# An antibody interface on the head completion protein

A methionine on a helix of the head completion protein lay at the centre of this site, within reach of two heavy-chain loops of an antibody Fv. Every structure here was predicted, and every binding outcome was computed from those structures rather than measured.

Target sequence: MTRQEELAAARAALHDLMTGKRVATVQKDGRRVEFTATSVSDLKKYIAELEVQTGMTQRRRGPAGFYV

Starting Fv: VH: EVQLVQSGAEVKKPGESLKISCKGSGYSSDIKLIGWVRQMPGKGLEWMGDIVEDTGSPTYSEKFKVQVTISADKSISTAYLQWSSLKASDTAMYYCARQDHDESEESTGAFQYWGQGTLVTVSS VL: DIVMTQTPLSLSVTPGQPASISCRSSQSLLNSDGTTYLHWYLQKPGQSPQLLIYKVSNRASGVPDRFSGSGSGTDFTLKISRVEAEDVGVYYCSQRTPSSVTFGQGTKVEIK

Co-folded model of the target and the binder:
Amino acid sequence: MTRQEELAAARAALHDLMTGKRVATVQKDGRRVEFTATSVSDLKKYIAELEVQTGMTQRRRGPAGFYV
Amino acid sequence: EVQLVQSGAEVKKPGESLKISCKGSGYSSDIKLIGWVRQMPGKGLEWMGDIVEDTGSPTYSEKFKVQVTISADKSISTAYLQWSSLKASDTAMYYCARQDHDESEESTGAFQYWGQGTLVTVSS
Amino acid sequence: DIVMTQTPLSLSVTPGQPASISCRSSQSLLNSDGTTYLHWYLQKPGQSPQLLIYKVSNRASGVPDRFSGSGSGTDFTLKISRVEAEDVGVYYCSQRTPSSVTFGQGTKVEIK
């Protein structure tokens, strides 16, 4: 599963939890991970990590390893 | 106290583009879902779609998914509803509405807060 | 999409008398975890909608206890035990899934 596919699945899981699902499951590094209404902040952090890895927040990965 | 303030009324001609806004203020939650609801003159409520503000990921009603674009800019707590080419049948009141999620409390699954509405009039 | 059907579409009520609004869905709203995402909104004349009842029977903050919701499966009811002048407006039931939100047609409540 590519980073972009992981990001799309994680965003869909967040929407599911916001819209009334009690549990949302994603594949993370080949492992099944469950999120609930009480762990939405963990899912939000995972999404932020994926956004950095996919270049969605370019300034976090700036040249020579610095941030802007 | 949470407030949603929408952009002002619009008078447009068919074929013109339009982008209306919904700005949130007041602190209540880390994660917010913003929905757009249409009310045609004298008619009921129709959900057009929603967006998770934090991720900018929209979900659309099948009826509206090719007609409008929903977007957000979380840096200014603002969601947008946008048409590339308005039709006279787009004349309506448009509401934004917000559902919050708080990890310490059970999600309601409901639109708890509503904007004041933006009247869009499209006529030749 | 799930169709939400309200009855009646219009009510004229003497102040202090009860009112009852029915909402029926085209399919069960019961989730496998026992949760039902059925909500009621009120739109007073010239105002934005406001949340009254969420998840069938929970009153939103600031909603008087004369409002109550009940029901299960496909059949739901909003009751107002004693209608007051401030209760005038259009009442909508609503359902939510991840893919859609649908509203009933609305029930206009008036004072006679």
């Amino acid at each position: 599963m590519t980073r972009q596919e992981e990001l799309a699945a994680a965003r869909a899981a967040l929407h599911d939890l916001m819209t009334g699902k009690r549990v949302a499951t994603v594949q993370k590094d080949g492992r099944r991970v469950e999120f609930t209404a009480t762990s939405v902040s963990d899912l939000k952090k995972y999404i932020a990590e994926l956004e950095v890895q996919t270049g969605m927040t370019q300034r976090r990965r700036g040249p020579a390893g610095f941030y802007v | 106290e949470v407030q949603l303030v929408q952009s002002g009324a619009e008078v447009k001609k068919p074929g013109e583009s339009l982008k209306i806004s919904c700005k949130g203020s007041g602190y209540s939650s880390d994660i917010k879902l913003i929905g757009w609801v249409r009310q045609m003159p004298g008619k009921g409520l129709e959900w057009m779609g929603d967006i998770v503000e934090d991720t900018g990921s929209p979900t659309y009603s099948e009826k509206f998914k090719v007609q409008v674009t929903i977007s957000a800019d979380k840096s200014i707590s603002t969601a947008y509803l946008q048409w590339s080419s308005l039709k006279a049948s787009d004349t309506a009141m448009y509401y934004c509405a917000r559902q919050d999620h708080d990890e310490s409390e059970e999600s309601t699954g409901a639109f708890q807060y509503w904007g004041q509405g933006t009247l869009v009039t499209v006529s030749s | 999409d799930i169709v939400m059907t309200q009855t009646p579409l219009s009510l004229s009520v003497t102040p202090g008398q009860p009112a009852s609004i029915s909402c029926r869905s085209s399919q069960s709203l019961l989730n496998s975890d026992g949760t039902t995402y059925l909500h009621w909104y009120l739109q007073k004349p010239g105002q934005s909608p406001q949340l009254l009842i969420y998840k069938v029977s929970n009153r939103a903050s600031g909603v008087p206890d004369r409002f109550s919701g009940s029901g299960s499966g496909t059949d739901f009811t909003l009751k107002i035990s004693r209608v007051e002048a401030e209760d005038v407006g259009v009442y909508y039931c609503s359902q939510r899934t991840p893919s859609s939100v649908t509203f009933g047609q609305g029930t206009k409540v008036e004072i006679k």

Numbering runs sequentially along each chain, not by an antibody scheme. Binder residues are marked VH or VL, and unmarked residues belong to the target.

At the start, VH Ile31 and VH His101 flanked that methionine, Met18, while VH Gln99 hydrogen-bonded to its backbone. CDR-H2 covered Arg11 and His15, and VL met the stretch from Thr19 to Arg22. Each step applied two swaps to the baseline, the best design so far.

## Around Met18 and Thr19

Step 1 modelled VH I31L with VH H101Y, and the pair appeared to enhance binding greatly. In CDR-H1, VH Leu31 kept the isoleucine's contacts with Leu14, Met18, Val40 and Lys44. In CDR-H3, VH Tyr101 gave up a hydrogen bond to the Ala37 backbone but reached Leu17, in addition to Met18, Ala37 and Val40.

Lys44 also lost a hydrogen bond from VH Asp30 and a salt bridge with VH Asp54. A better fit to the hydrophobic patch plausibly outweighed these polar losses, though neither swap could be credited alone. Both entered the baseline.

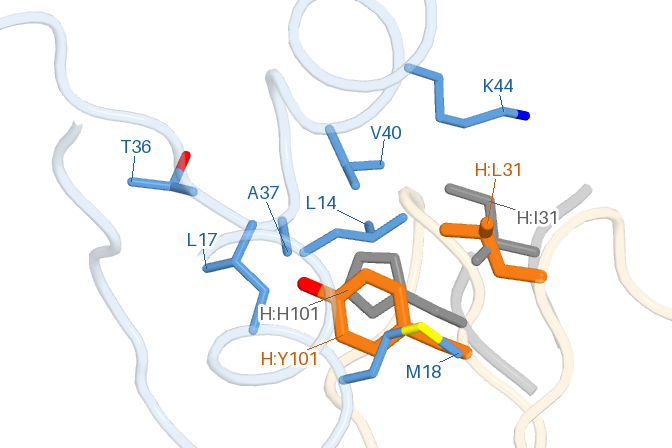
VH I31L and VH H101Y near Leu14, Leu17, Met18 and Val40, with old side chains gray, new ones orange and target residues blue. In every panel, a dashed line is a polar contact in that particular model; the text follows the consensus of the predictions, so the two can differ.

In step 2, the VH G109P and VL T97S variant showed improved predicted binding. VH Gly109 had made no lasting contact, whereas proline rested against Thr19 and Gly20 and may also have stiffened CDR-H3. VL residue 97 only grazed Thr19 in either form. Both swaps were kept.

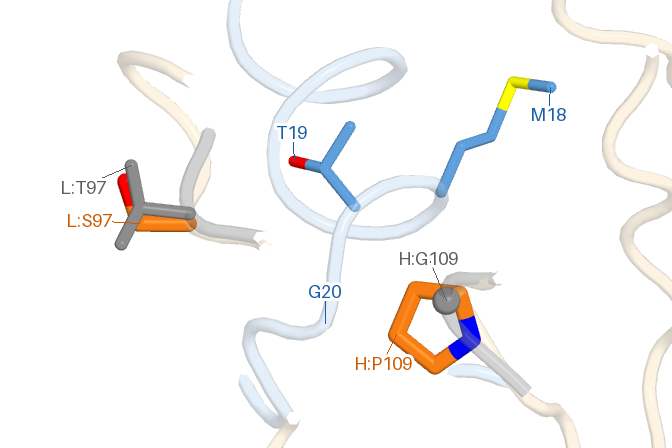
VH G109P and VL T97S beside Met18, Thr19 and Gly20.

With VH D54E and VL S97T in step 3, the modelled complex seemed more tightly bound. Neither acid at VH 54 held a steady target contact, and the restored VL Thr97 still just brushed Thr19, so the contacts did not explain the gain. This design became the baseline.

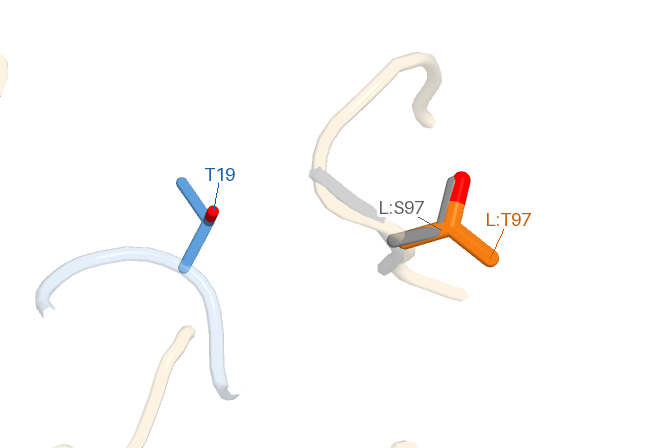
VL S97T next to Thr19.

## CDR-H3 and VL along the Gly20 loop

As for VH S107P with VL Y37N in step 4, the binder was predicted to end up binding worse. VL Tyr37 had lain against Gly20 and hydrogen-bonded to its backbone, but the shorter asparagine hardly reached the loop. VH Pro107 lost the serine's faint touch on Leu17 and Met18, and VL Asp33 traded its salt bridge with Arg22 for a hydrogen bond to the backbone. The baseline stood.

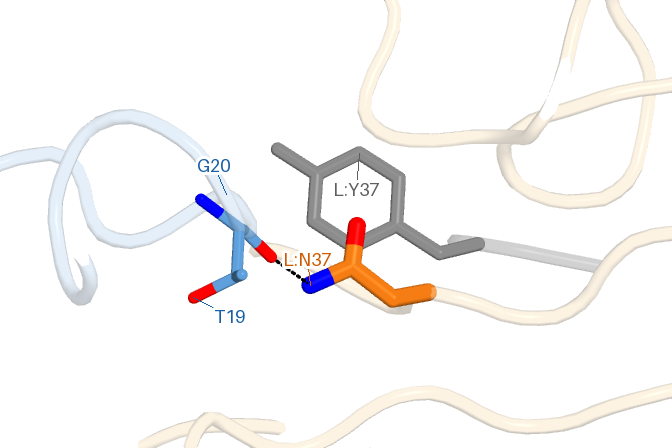
VL Y37N beside Thr19 and Gly20.

Owing to VL Y37S and VL R96H in step 5, the predicted complex weakened sharply. VL Ser37 bonded to the backbone of Thr19 instead of Gly20, and VL Pro98 gained contacts with His15 and Asp16. However, VL His96 lost the arginine's packing against Thr19, and VH Pro109 also let go of that residue. Uncovering Thr19 may have been the cost, and both swaps were dropped.

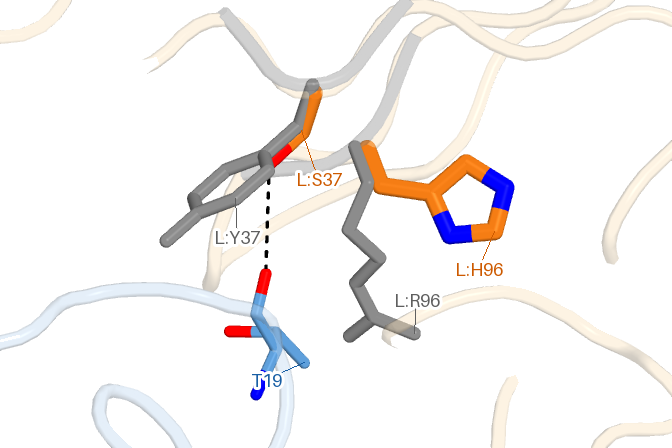
VL Y37S and VL R96H near Thr19, with the old binder laid onto the new pose.

When step 6 introduced VH Y101F and VH P109V into the baseline, computed binding held steady. Phenylalanine lost Leu17 but kept Met18, Ala37 and Val40, while valine covered Thr19 and Gly20. This suggested that the ring at VH 101 mattered more than its hydroxyl, and that another compact nonpolar residue could replace the proline. Neither swap was adopted.

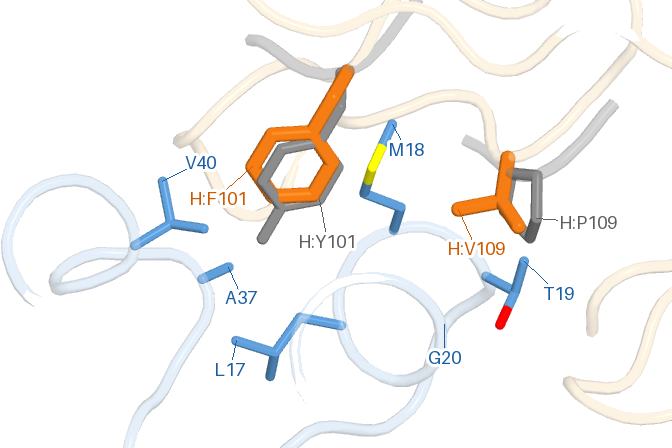
VH Y101F and VH P109V among Leu17, Met18, Thr19, Gly20, Ala37 and Val40.

Step 7 modelled VH P109V with VL Y37L, which appeared to leave binding about the same. Valine again lay against Thr19 and Gly20, while VL Leu37 only skimmed them. The tyrosine's hydrogen bond therefore seemed dispensable, at least with valine present. The baseline was unchanged.

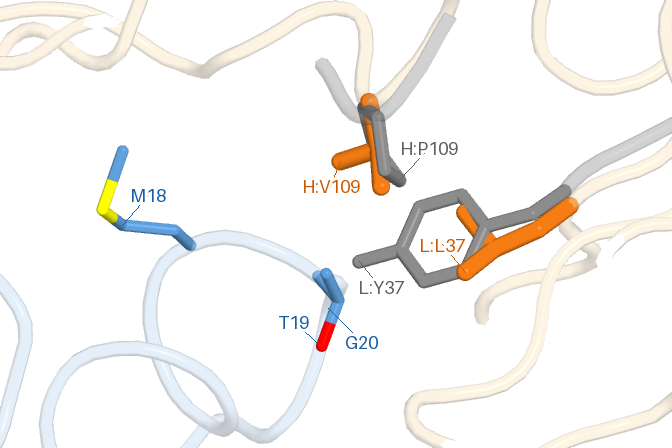
VH P109V and VL Y37L around Met18, Thr19 and Gly20.

In step 8, the VL R96Y and VL T97R variant showed reduced predicted binding and was set aside. VL Tyr96 still leaned on Thr19, but VL Arg97 found no steady partner. Elsewhere, the Arg22 salt bridge broke, VL Pro98 left Lys21 and VH Tyr101 left Ala37, suggesting that the bulky pair disturbed how the Fv sat.

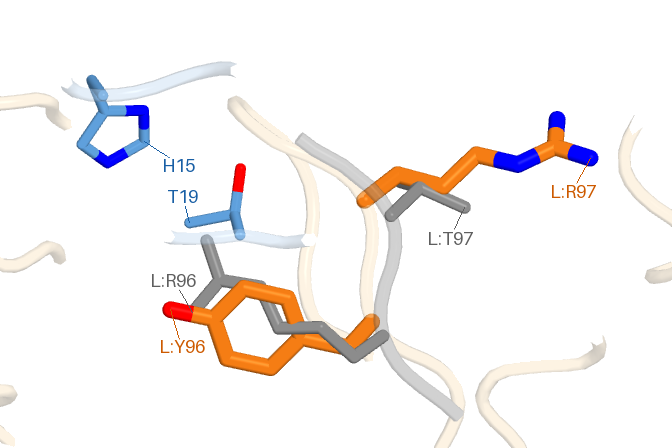
VL R96Y and VL T97R near His15 and Thr19.

## The VH loops against the helices

With VH V52I and VH P109V in step 9, the modelled complex seemed about as tightly bound. In CDR-H2, VH Ile52 added Leu14 to the existing contacts with His15 and Met18, and VH Val109 behaved as before. There was apparently room for an extra carbon but little reward for it, so the baseline stayed.

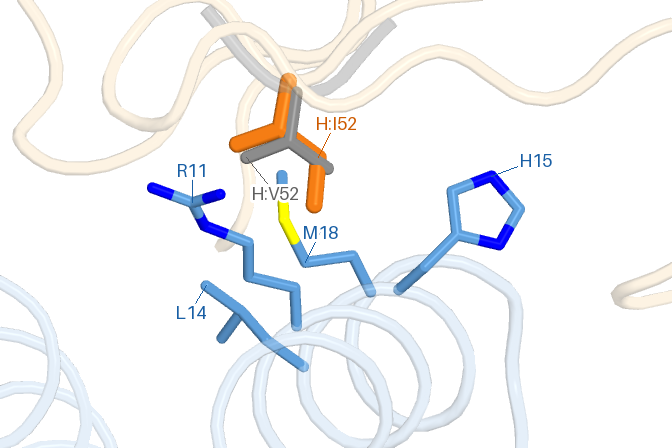
VH V52I facing Arg11, Leu14, His15 and Met18.

As for VH S57E with VH Y101I in step 10, predicted binding ended up far worse. VH Ser57 had touched Arg11, and VH Tyr101 had spanned the Met18 patch, but the variant could not be placed reliably enough to read new contacts. Isoleucine may have been a poor substitute for a broad ring, although the glutamate could equally have been responsible. Both were discarded.

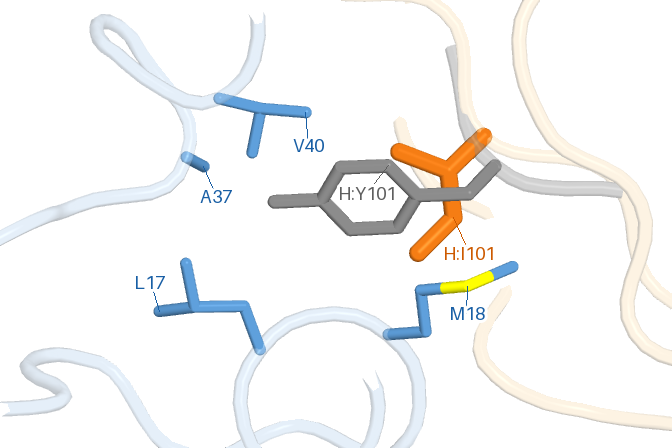
VH Y101I with Leu17, Met18, Ala37 and Val40.

Owing to VH L31V and VH P109Q in step 11, the computed complex weakened greatly. VH Val31 still met Leu14, Met18 and Lys44, though perhaps less snugly than leucine. The polar VH Gln109 left Thr19 and only grazed Leu17 and Met18. New hydrogen bonds to Lys44 and Ser41 elsewhere did not compensate, and the baseline remained.

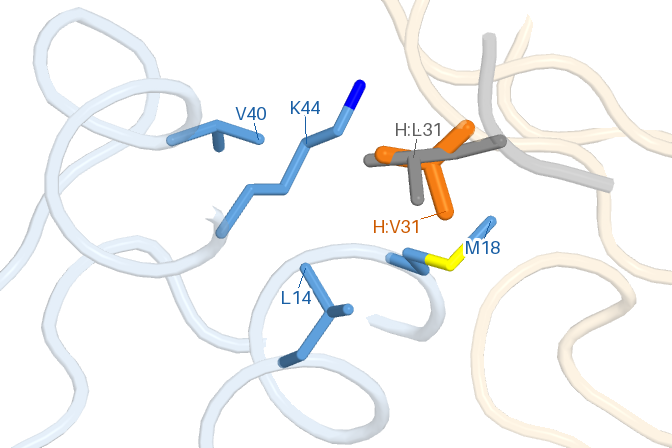
VH L31V among Leu14, Met18, Val40 and Lys44.

When step 12 introduced VH T55N and VH S107G, predicted binding declined. VH Asn55 lay against Arg11 as threonine had. VH Gly107 lost the light contact with Leu17 and Met18, and VH Pro109 slipped off Thr19, possibly because glycine loosened CDR-H3. Neither swap was kept.

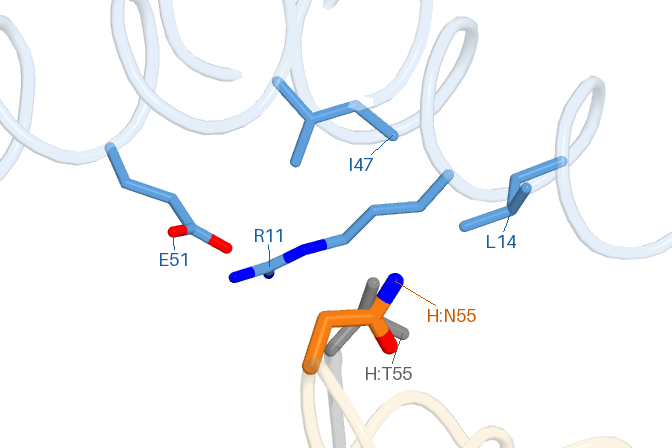
VH T55N near Arg11, Leu14, Ile47 and Glu51.

## The flanks, toward Lys21 and Lys44

Step 13 modelled VH E106D with VL P98S, and the pair appeared to impair binding severely. Neither acid at VH 106 engaged the target steadily, while VL Ser98 lost the proline's contact with Lys21. VH also lost packing against Arg11, His15 and Thr19, so the rigid proline in CDR-L3 may have helped seat the whole Fv. The baseline stood.

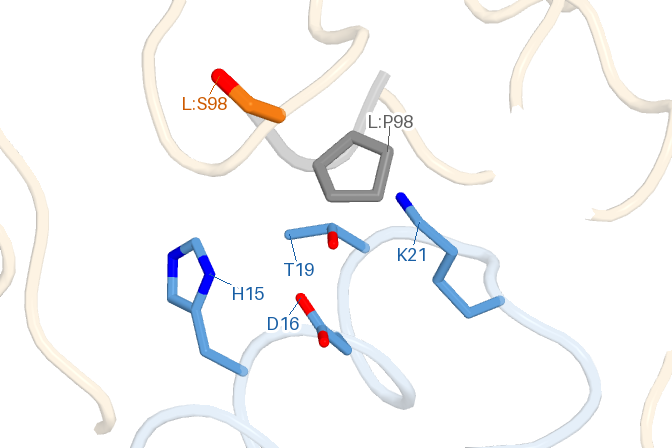
VL P98S beside His15, Asp16, Thr19 and Lys21.

In step 14, the VH E103W and VL P98R variant showed greatly reduced predicted binding and was dropped. VH Glu103 had rested on Val40 and VL Pro98 on Lys21, but the new complex had no trustworthy arrangement. Tryptophan's bulk and a positive charge near Lys21 were both possible causes.

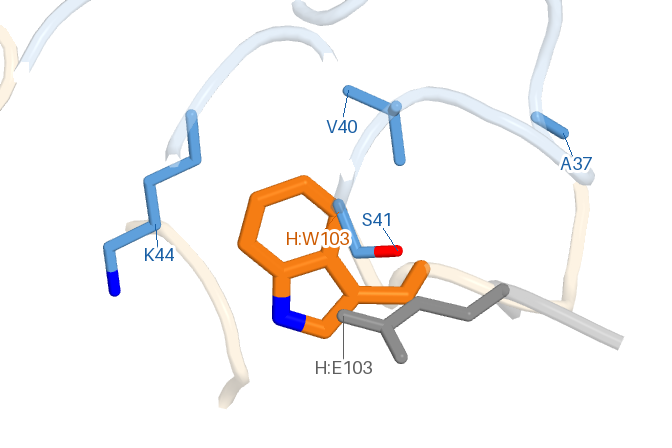
VH E103W with Ala37, Val40, Ser41 and Lys44.

With VH L31V and VL Y37F in step 15, the modelled complex seemed far more loosely bound. VH Val31 kept the leucine's partners, and VL Phe37 stayed on Gly20 without the hydrogen bond. Losing that bond had been tolerated in step 7, and both valine variants at VH 31 fared badly. Suspicion thus fell on the shorter side chain, though it was never tested alone. Neither swap was carried forward.

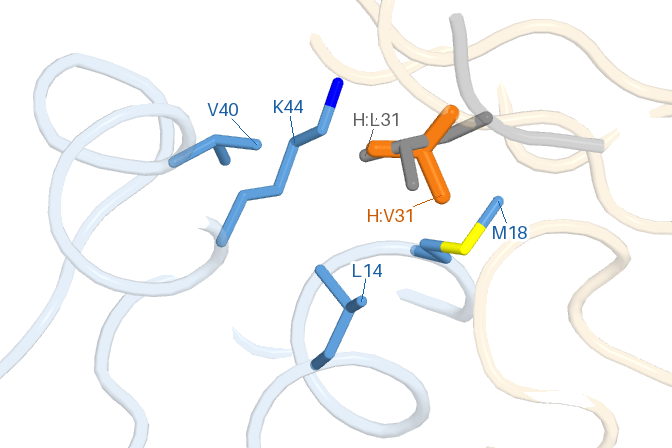
VH L31V facing Leu14, Met18, Val40 and Lys44.

## The whole interface

The best design overall was the baseline from step 3, predicted to bind far better than the start. It carried VH I31L, D54E, H101Y and G109P, with VL back at its original sequence.

Final Fv: VH: EVQLVQSGAEVKKPGESLKISCKGSGYSSDLKLIGWVRQMPGKGLEWMGDIVEETGSPTYSEKFKVQVTISADKSISTAYLQWSSLKASDTAMYYCARQDYDESEESTPAFQYWGQGTLVTVSS VL: DIVMTQTPLSLSVTPGQPASISCRSSQSLLNSDGTTYLHWYLQKPGQSPQLLIYKVSNRASGVPDRFSGSGSGTDFTLKISRVEAEDVGVYYCSQRTPSSVTFGQGTKVEIK

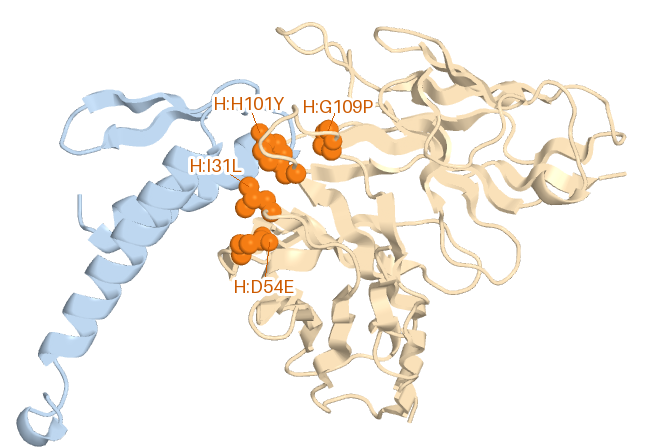
The final complex, with the target pale blue, the binder pale orange and side chains that differ from the start as orange spheres.

The predictions favored hydrophobic cover around Met18, with leucine at VH 31 and an aromatic tyrosine or phenylalanine at VH 101. At Thr19 they favored proline or valine at VH 109 alongside VL Arg96, with VL Pro98 against Lys21 and VL Asp33 paired with Arg22. VH 52 accepted valine or isoleucine, and VL 37 accepted tyrosine or, alongside VH Val109, leucine. The hydrogen bonds from VH Asp50 and VH Thr59 to His15, and from VH Gln99 to the Met18 backbone, remained in the final design but were never tested.

Because swaps came in pairs, the cautions were less certain. The predictions argued against shortening VH 31, removing the ring at VH 101, replacing VL Pro98 or VH Ser107, placing small polar residues at VL 37, and uncovering Thr19.